The target is a bacterial CoA-binding domain-containing protein.

Target sequence: MHPEHFLFTGTEGGHMSQSPGQLNSGGDAACELPRGNPPEEQIRRLLGEIRSVAIVGISDKPERDSYRVAAYLQRQGYYILPVNPNVSEVLGEKAYRQLTELPEKPDAVVVFRRPDAVPEIVEQARQVGAKILWLQLGIVNNAAADKARAAGMIVVQNRCIMQDHLRLQTALPDP

Starting minibinder: QRLSRREIRREYRRLYRRYRSKYRQLYEDGGDGDELSEEMYRMAREINEYERRLEREADDDDQ

A model of the two together, with the target as the first chain:
């Protein structure tokens, strides 16, 4: 596992998959814009209504965006549910290998994975009954988003949930 | 409006294309998009601003 010649590439919580899809994740020459993001007022309301947030592809390294976003959400009172098979614990919470192994239904699924991993995540999010699928910056998959919406989810693409929370200044519903 | 709706859409697509190119480069360099540069964050904010402008103006225009 730790041979120097077998260097980790910084790939997120995929298995030791040899990133054969690196170009695939960014290879859509159409440059299709993300479609169907909700209006700002709906996002503001959703951020105030959700309580639990599964974070797929979360890193346990503090300098990573996924860690920073998770830490922010946790400070704001959200209950985070880390999902990454290569991580055992993040921010004091047990990490799970996949969404379907979570001990409770997440209200939202936040995704820090390459776009070509999104279809699998959509299927898992459907199985666990998540209400919101949130694809972080750089992550756009309109076909998968359409499928998630057809299953009844609200989908946000290519947005940072932390930046939106800061801008909209949504507070969690008070206990 | 300083820019027409068509000009806004063109600038949005141009900026988005550059952003996607930089995002793809991250994966080619062995990254995974989980440590975006400040430049990419600025681009993303601007892209999202264009998206909001286009969404609002689409209410008024039927081509």
């Amino acid at each position: 596992m730790h041979p120097e010649h077998f260097l980790f590439t910084g790939t997120e919580g995929g298995h030791m998959s040899q990133s054969p899809g690196q170009l695939n994740s960014g290879g859509d020459a159409a440059c299709e814009l993300p479609r169907g993001n909700p209006p700002e007022e709906q996002i503001r309301r959703l951020l105030g209504e959700i309580r639990s947030v599964a974070i797929v592809g979360i890193s346990d390294k503090p300098e990573r965006d996924s860690y920073r976003v998770a830490a922010y959400l946790q400070r704001q009172g959200y209950y985070i549910l880390p999902v990454n098979p290569n991580v055992s614990e993040v921010l004091g919470e047990k990490a799970y290998r996949q969404l379907t192994e979570l001990p409770e239904k997440p209200d939202a699924v936040v995704v820090f994975r390459r776009p070509d991993a999104v279809p699998e995540i959509v299927e898992q999010a459907r199985q666990v009954g998540a209400k919101i699928l949130w694809l972080q910056l750089g992550i756009v998959n309109n076909a998968a988003a359409d499928k998630a919406r057809a299953a009844g989810m609200i989908v946000v693409q290519n947005r940072c949930i932390m930046q939106d929370h800061l801008r909209l200044q949504t507070a969690l519903p008070d206990p | 409006q300083r820019l027409s709706r068509r000009e806004i859409r063109r600038e949005y697509r141009r900026l988005y294309r550059r952003y996607r190119s930089k995002y793809r480069q991250l994966y080619e360099d062995g990254g995974d998009g989980d440590e975006l540069s400040e430049e990419m964050y600025r681009m993303a904010r601007e892209i999202n601003e264009y998206e909001r402008r286009l969404e609002r103006e689409a209410d008024d225009d039927d081509q």

All structures and binding effects here are computed predictions, and none has been measured.

## Candidate 1: Arg45

Problem: What does aspartate in place of Arg45, in the binder's second helix, do to the starting design?

Solution: Predicted affinity rises, and this candidate becomes the incumbent, the best design so far. The arginine only grazes the target's Gln163, and the aspartate makes no lasting contact. Contacts leave the gain unexplained, though negative charge may suit a helix facing the target's Arg159 and Arg167.

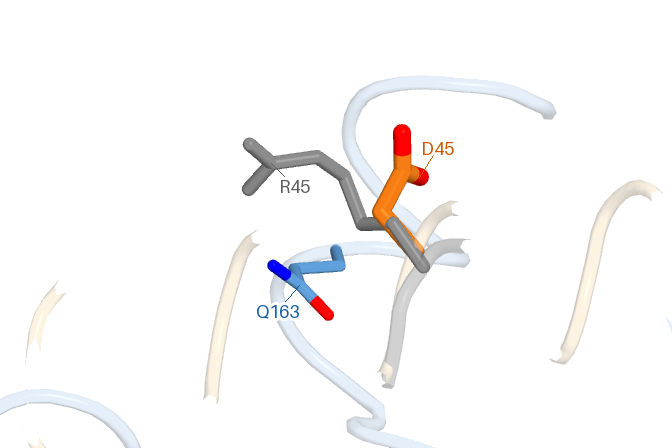
Aspartate (orange) in place of Arg45 (gray), with the target's Gln163 (blue). The close-ups each come from a single predicted structure, whose polar contacts are dashed; the description keeps to bonds found in a majority of the models.

## Candidate 2: Glu35

Problem: How does threonine in place of Glu35, in the binder's loop, compare?

Solution: The prediction is about level, so the incumbent stays. Glutamate forms a salt bridge with the target's Arg64, while threonine, in a shifted pose, merely brushes Glu63, Arg64 and Asp65. This bridge seems dispensable, perhaps because the binder's Asp32 and Asp34 also pair with Arg64.

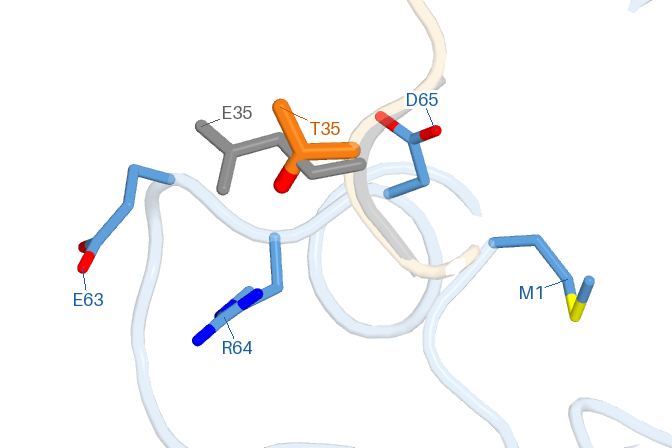
Threonine in place of Glu35, with target Glu63, Arg64 and Asp65.

## Candidate 3: Asp32, Asp34, Arg52

Problem: What follows from glutamate in place of Asp32, glutamine in place of Asp34 and histidine in place of Arg52?

Solution: The candidate comes out far behind in the prediction, with no reliable pose. In the incumbent, both loop aspartates pair with the target's Arg64, and Arg52 in the second helix rests against target Glu40 and Arg167. The loss cannot be assigned to one swap.

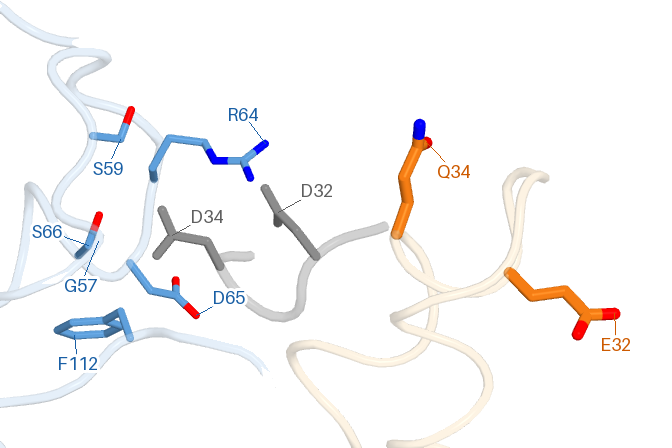
Glutamate at 32 and glutamine at 34, overlaid on the earlier pose near target Arg64, Asp65 and Ser66.

## Candidate 4: Tyr16, Arg20, Glu35

Problem: How does the binder fare with methionine in place of Tyr16, phenylalanine in place of Arg20 and arginine in place of Glu35?

Solution: It is a poorer predicted binder. Methionine keeps much of the tyrosine's packing, on target Cys31, Leu33 and Pro34, but cannot repeat its hydrogen bond to the Glu32 backbone. Phenylalanine trades a hydrogen bond to the target's Gly138 backbone for nonpolar contact, and Arg35 gives up the Arg64 salt bridge. As the pose shifts, the binder's Tyr19 also loses its hydrogen bonds, so polar losses may outweigh the new packing.

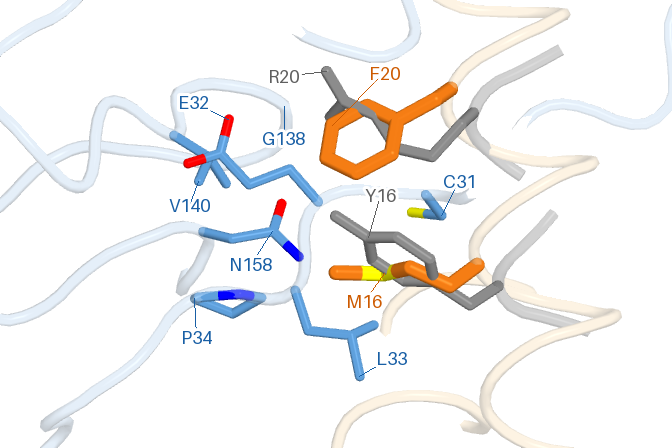
Methionine at 16 and phenylalanine at 20, with target Cys31, Leu33, Pro34 and Gly138.

## Candidate 5: Gly33

Problem: What happens with proline in place of the loop's Gly33?

Solution: The modelled interface deteriorates sharply, leaving no dependable pose. Glycine hardly meets the target's Asp65, so little direct contact is at stake. Proline restricts the backbone, which may not suit the loop in this sequence.

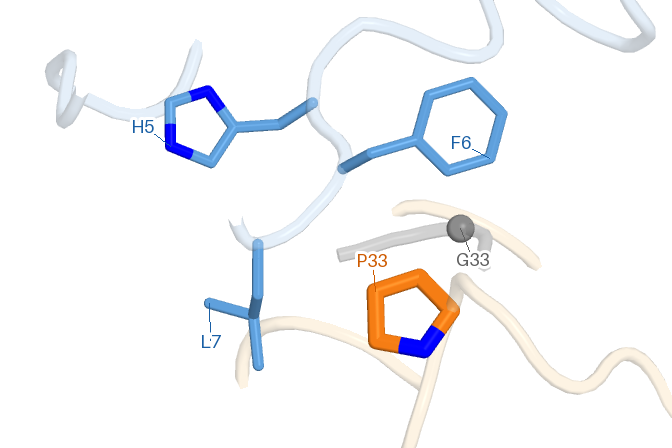
Proline in place of Gly33, with target His5, Phe6 and Leu7.

## Candidate 6: Tyr16, Arg20, Glu51

Problem: What is the effect of phenylalanine in place of Tyr16, lysine in place of Arg20 and arginine in place of Glu51?

Solution: Predicted affinity falls steeply, and the binder's placement is uncertain. The first two swaps alter side chains that hydrogen-bond to the target backbone, at Glu32 and Gly138. The third reverses a charge at the edge of target Pro34 and Asn37. Any could be responsible.

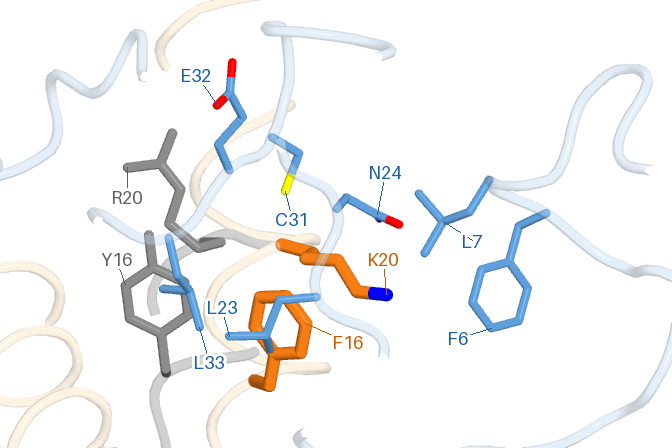
Phenylalanine at 16 and lysine at 20, with target residues including Cys31, Glu32 and Leu33.

## Candidate 7: Tyr23

Problem: How does valine in place of Tyr23, in the first helix, perform?

Solution: The swap is expected to hurt. Both side chains lie against the target's Gly138, and the shifted pose even adds packing elsewhere, so contacts alone do not account for it. A broad ring may cover glycine's exposed backbone better than valine does.

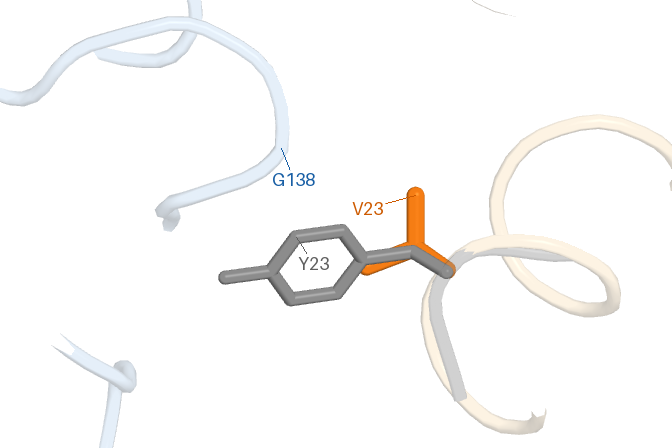
Valine in place of Tyr23 by target Gly138, with the old binder overlaid on the new pose.

## Candidate 8: Tyr16, Glu35, Glu57

Problem: What comes of phenylalanine in place of Tyr16, asparagine in place of Glu35 and alanine in place of Glu57?

Solution: This is a much poorer predicted binder. Phenylalanine still packs on target Glu32, Leu33 and Pro34, but loses Cys31 and the hydrogen bond. Asparagine drops the Arg64 salt bridge, and position 57 has no stable contact either way. Since threonine at 35 is tolerated, suspicion leans toward the missing hydroxyl at 16, without proof.

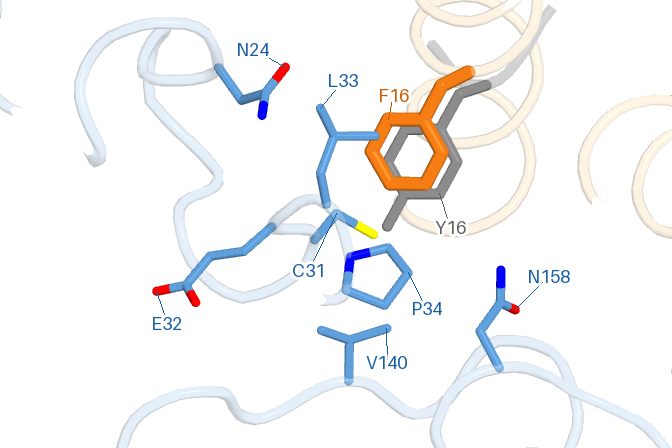
Phenylalanine in place of Tyr16, with target Cys31, Glu32, Leu33 and Pro34.

## Candidate 9: Asp32

Problem: What does glutamate in place of Asp32 do alone?

Solution: Predicted affinity drops heavily, and no trustworthy pose emerges. Aspartate bridges to the target's Arg64, and glutamate has the same charge with an extra methylene. Reach or loop geometry therefore seems to matter alongside charge.

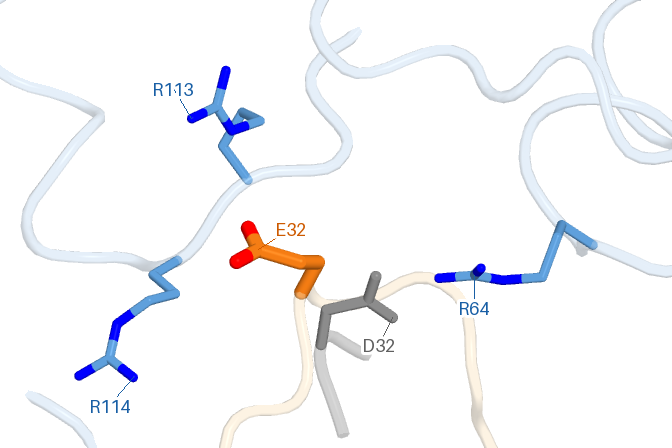
Glutamate in place of Asp32, with target Arg64, Arg113 and Arg114.

## Candidate 10: Asp34

Problem: Where does asparagine in place of Asp34 leave the design?

Solution: It lands far behind in the prediction. Aspartate pairs with the target's Arg64 and hydrogen-bonds to Ser66 and the backbone of Asp65 and Ser66. Asparagine keeps the Ser66 bonds but loses the salt bridge and the side-chain bond to Asp65's backbone. The carboxylate appears worth having even beside the like-charged Asp65.

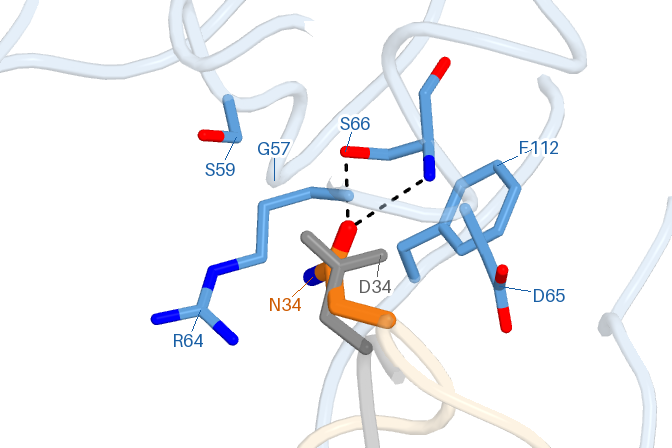
Asparagine in place of Asp34, with target Arg64, Asp65 and Ser66.

## Candidate 11: Tyr16

Problem: How does leucine in place of Tyr16 compare?

Solution: The modelled interface deteriorates badly, with no convincing pose. Tyrosine spans target Cys31 through Pro34 and bonds to the Glu32 backbone. Leucine has neither ring nor hydroxyl, suggesting that hydrophobicity alone is insufficient here.

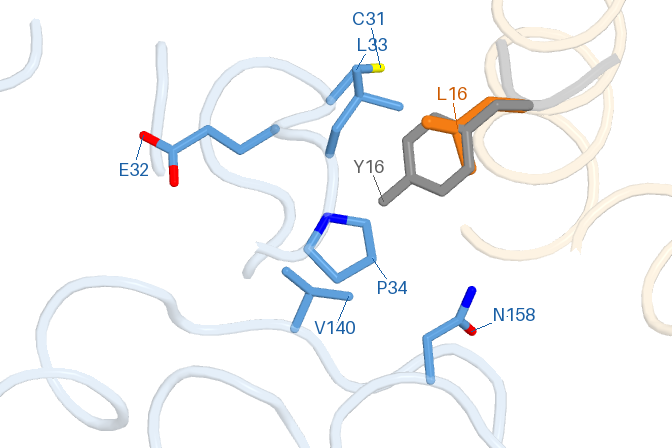
Leucine in place of Tyr16, overlaid on the earlier pose beside target Cys31 through Pro34.

## Candidate 12: Asp34

Problem: What results from serine in place of Asp34?

Solution: The swap is expected to hurt greatly, and the pose is unresolved. Serine can hydrogen-bond but cannot form a salt bridge with the target's Arg64. As with asparagine, the missing charge is a likely cause.

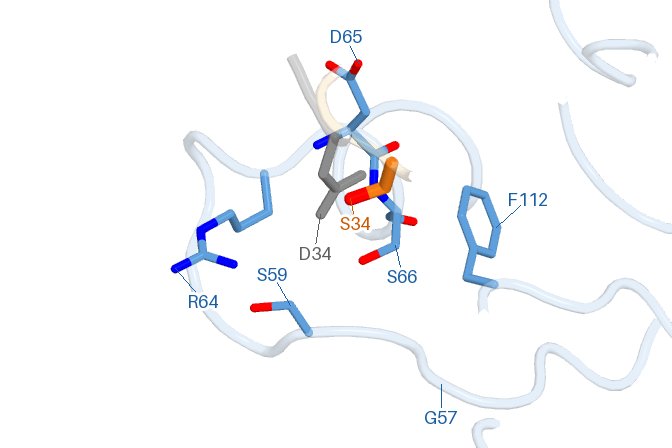
Serine in place of Asp34, with target Arg64, Asp65 and Ser66.

## Candidate 13: Arg20, Arg24, Glu55

Problem: What happens with tyrosine in place of both Arg20 and Arg24, plus glutamine in place of Glu55?

Solution: Predicted affinity plunges, with no credible pose. Arg20 touches target Cys31 and bonds to the Gly138 backbone, whereas Arg24 has no persistent partner and Glu55 only skims target Pro39. Losing Arg20 is a plausible cause, though it is never tested alone.

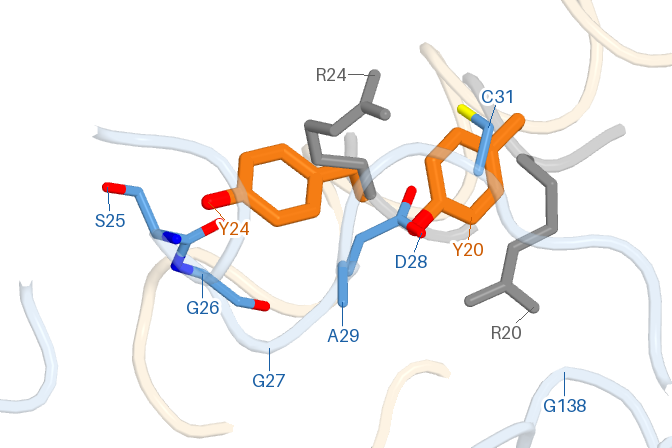
Tyrosines at 20 and 24, overlaid on the earlier pose near target Gly26, Cys31 and Gly138.

## Candidate 14: Tyr12, Gly33, Glu35

Problem: What is the result of arginine in place of Tyr12, proline in place of Gly33 and aspartate in place of Glu35?

Solution: The modelled interface improves, and all three swaps enter the incumbent. Proline packs against target Phe112, Arg113, Arg114 and Ile139, a surface the glycine leaves unused. Aspartate keeps the Arg64 salt bridge, while Arg12 has less contact with target Leu33 than tyrosine does. In the shifted pose, the binder's Tyr27 gains target Pro115 and a bond to the Gly138 backbone, and the loop loses backbone bonds to Asp65.

Proline alone fares badly, so the gain belongs to the combination. Perhaps the shorter acid at 35 lets the stiffened loop settle differently.

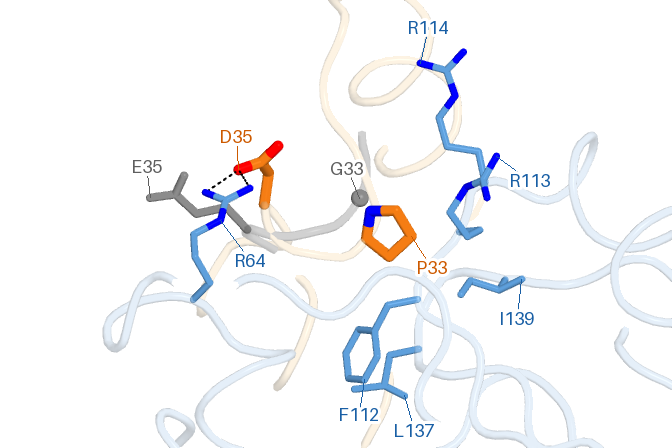
Proline at 33 and aspartate at 35 near target Arg64, Phe112 and Ile139, with the old binder overlaid on the new pose.

## Candidate 15: Gly30

Problem: How does aspartate in place of the loop's Gly30 fare?

Solution: It comes out far behind in the prediction, without a reliable pose. Glycine lightly touches the target's Arg114, where an acid might seem welcome. The loop may instead need glycine's small size or backbone freedom.

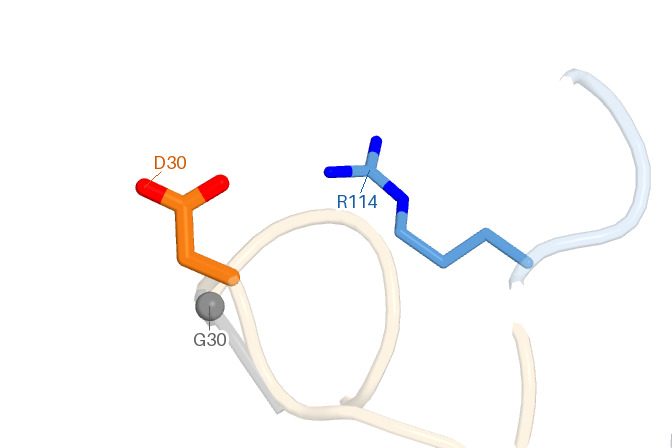
Aspartate in place of Gly30, with target Arg114.

## Candidate 16: Ile47

Problem: What does valine in place of Ile47, in the second helix, change?

Solution: Predicted affinity falls a long way. Neither residue holds a target contact, yet the pose moves: the binder's Pro33 loses target Phe112, Asp35 loses Arg64, and Glu55 loses Glu40. Isoleucine may support the helix arrangement that positions these residues.

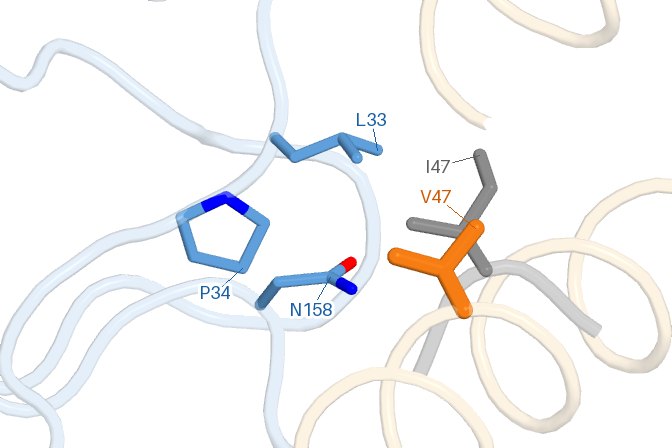
Valine in place of Ile47, with target Leu33, Pro34 and Asn158.

## Candidate 17: Glu51

Problem: What follows from tryptophan in place of Glu51?

Solution: The result is a far poorer predicted binder with an uncertain placement. Glutamate only brushes the target's Asn37 and Arg159. A bulky ring may crowd this polar edge, or the negative charge may be missed.

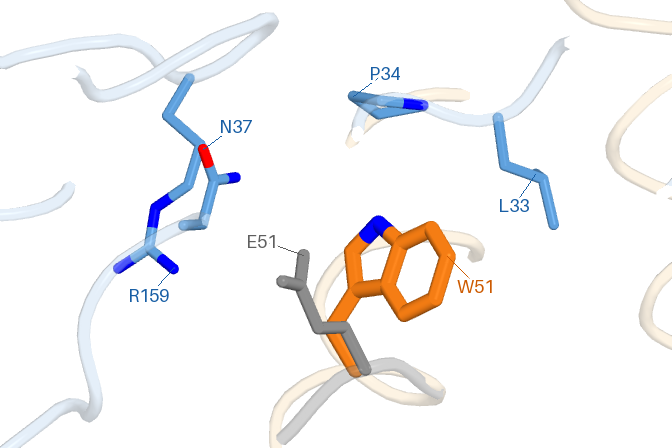
Tryptophan in place of Glu51, overlaid on the earlier pose near target Asn37 and Arg159.

## Candidate 18: Asn48

Problem: How does histidine in place of Asn48, in the second helix, compare?

Solution: The swap is expected to help and joins the incumbent. Histidine preserves asparagine's hydrogen bond to the target's Asn158 backbone and adds packing on Arg159. The pose also adjusts, giving the binder's Gly30 a backbone bond to target Arg114. The polar ring seems to add surface without sacrificing a bond.

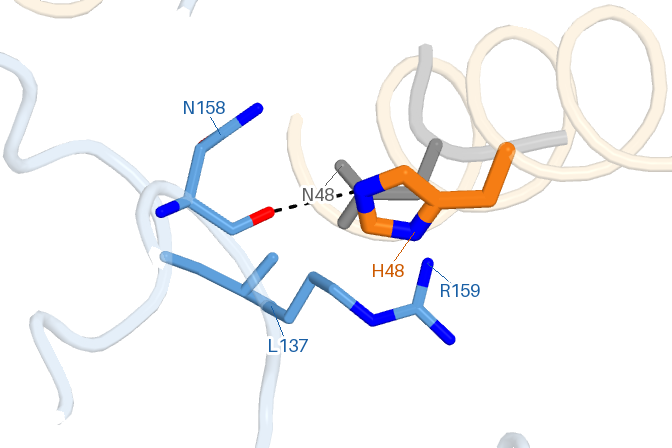
Histidine in place of Asn48, with target Leu137, Asn158 and Arg159.

## Candidate 19: Arg42

Problem: What is the effect of alanine in place of Arg42, in the second helix?

Solution: The prediction is essentially unchanged, and the incumbent stands. Neither side chain has a regular target partner, consistent with a position that contributes little.

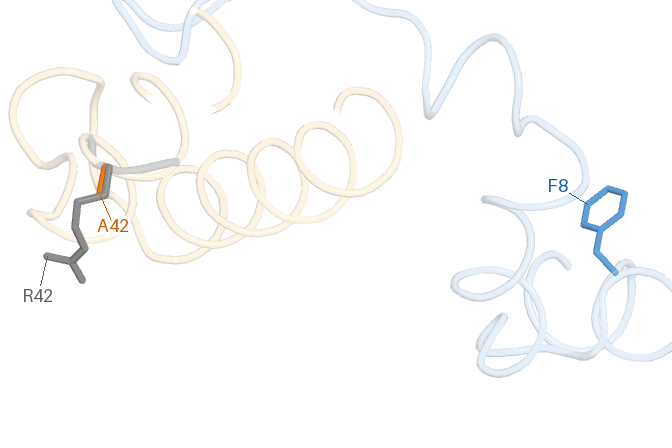
Alanine in place of Arg42, with target Phe8.

## What this target wants

The best design is candidate 18, which carries Arg12, Pro33, Asp35, Asp45 and His48. It is a far better predicted binder than the start, with a confidently modelled interface.

Final sequence: QRLSRREIRRERRRLYRRYRSKYRQLYEDGGDPDDLSEEMYRMADEIHEYERRLEREADDDDQ

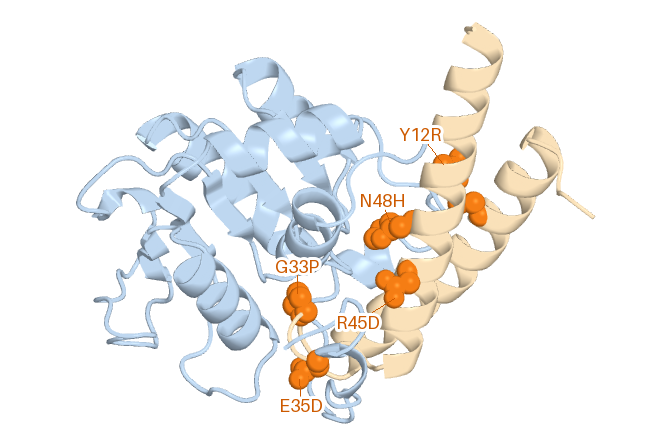
The final complex, with the target pale blue, the binder pale orange and changed side chains as orange spheres.

In the binder's loop, the predictions favor aspartates at 32 and 34 facing the target's Arg64, with Asp34 also bonding to Asp65 and Ser66. They favor glycine at 30, and proline at 33 against target Phe112 and Ile139 when accompanied by Arg12 and Asp35.

Along the helices, they favor tyrosine at 16 on target Leu33 and Pro34, tyrosine at 23 over Gly138, a polar ring at 48 beside Asn158 and Arg159, and aspartate over arginine at 45. Binder Tyr19, Tyr27, Leu36, Tyr41 and Ala44 also line the target's Leu137 and Gly138 region, though no swap tests them.

The predictions argue against lengthening Asp32, neutralizing Asp34, shrinking Tyr16, Tyr23 or Ile47, adding a side chain at 30, and placing tryptophan at 51.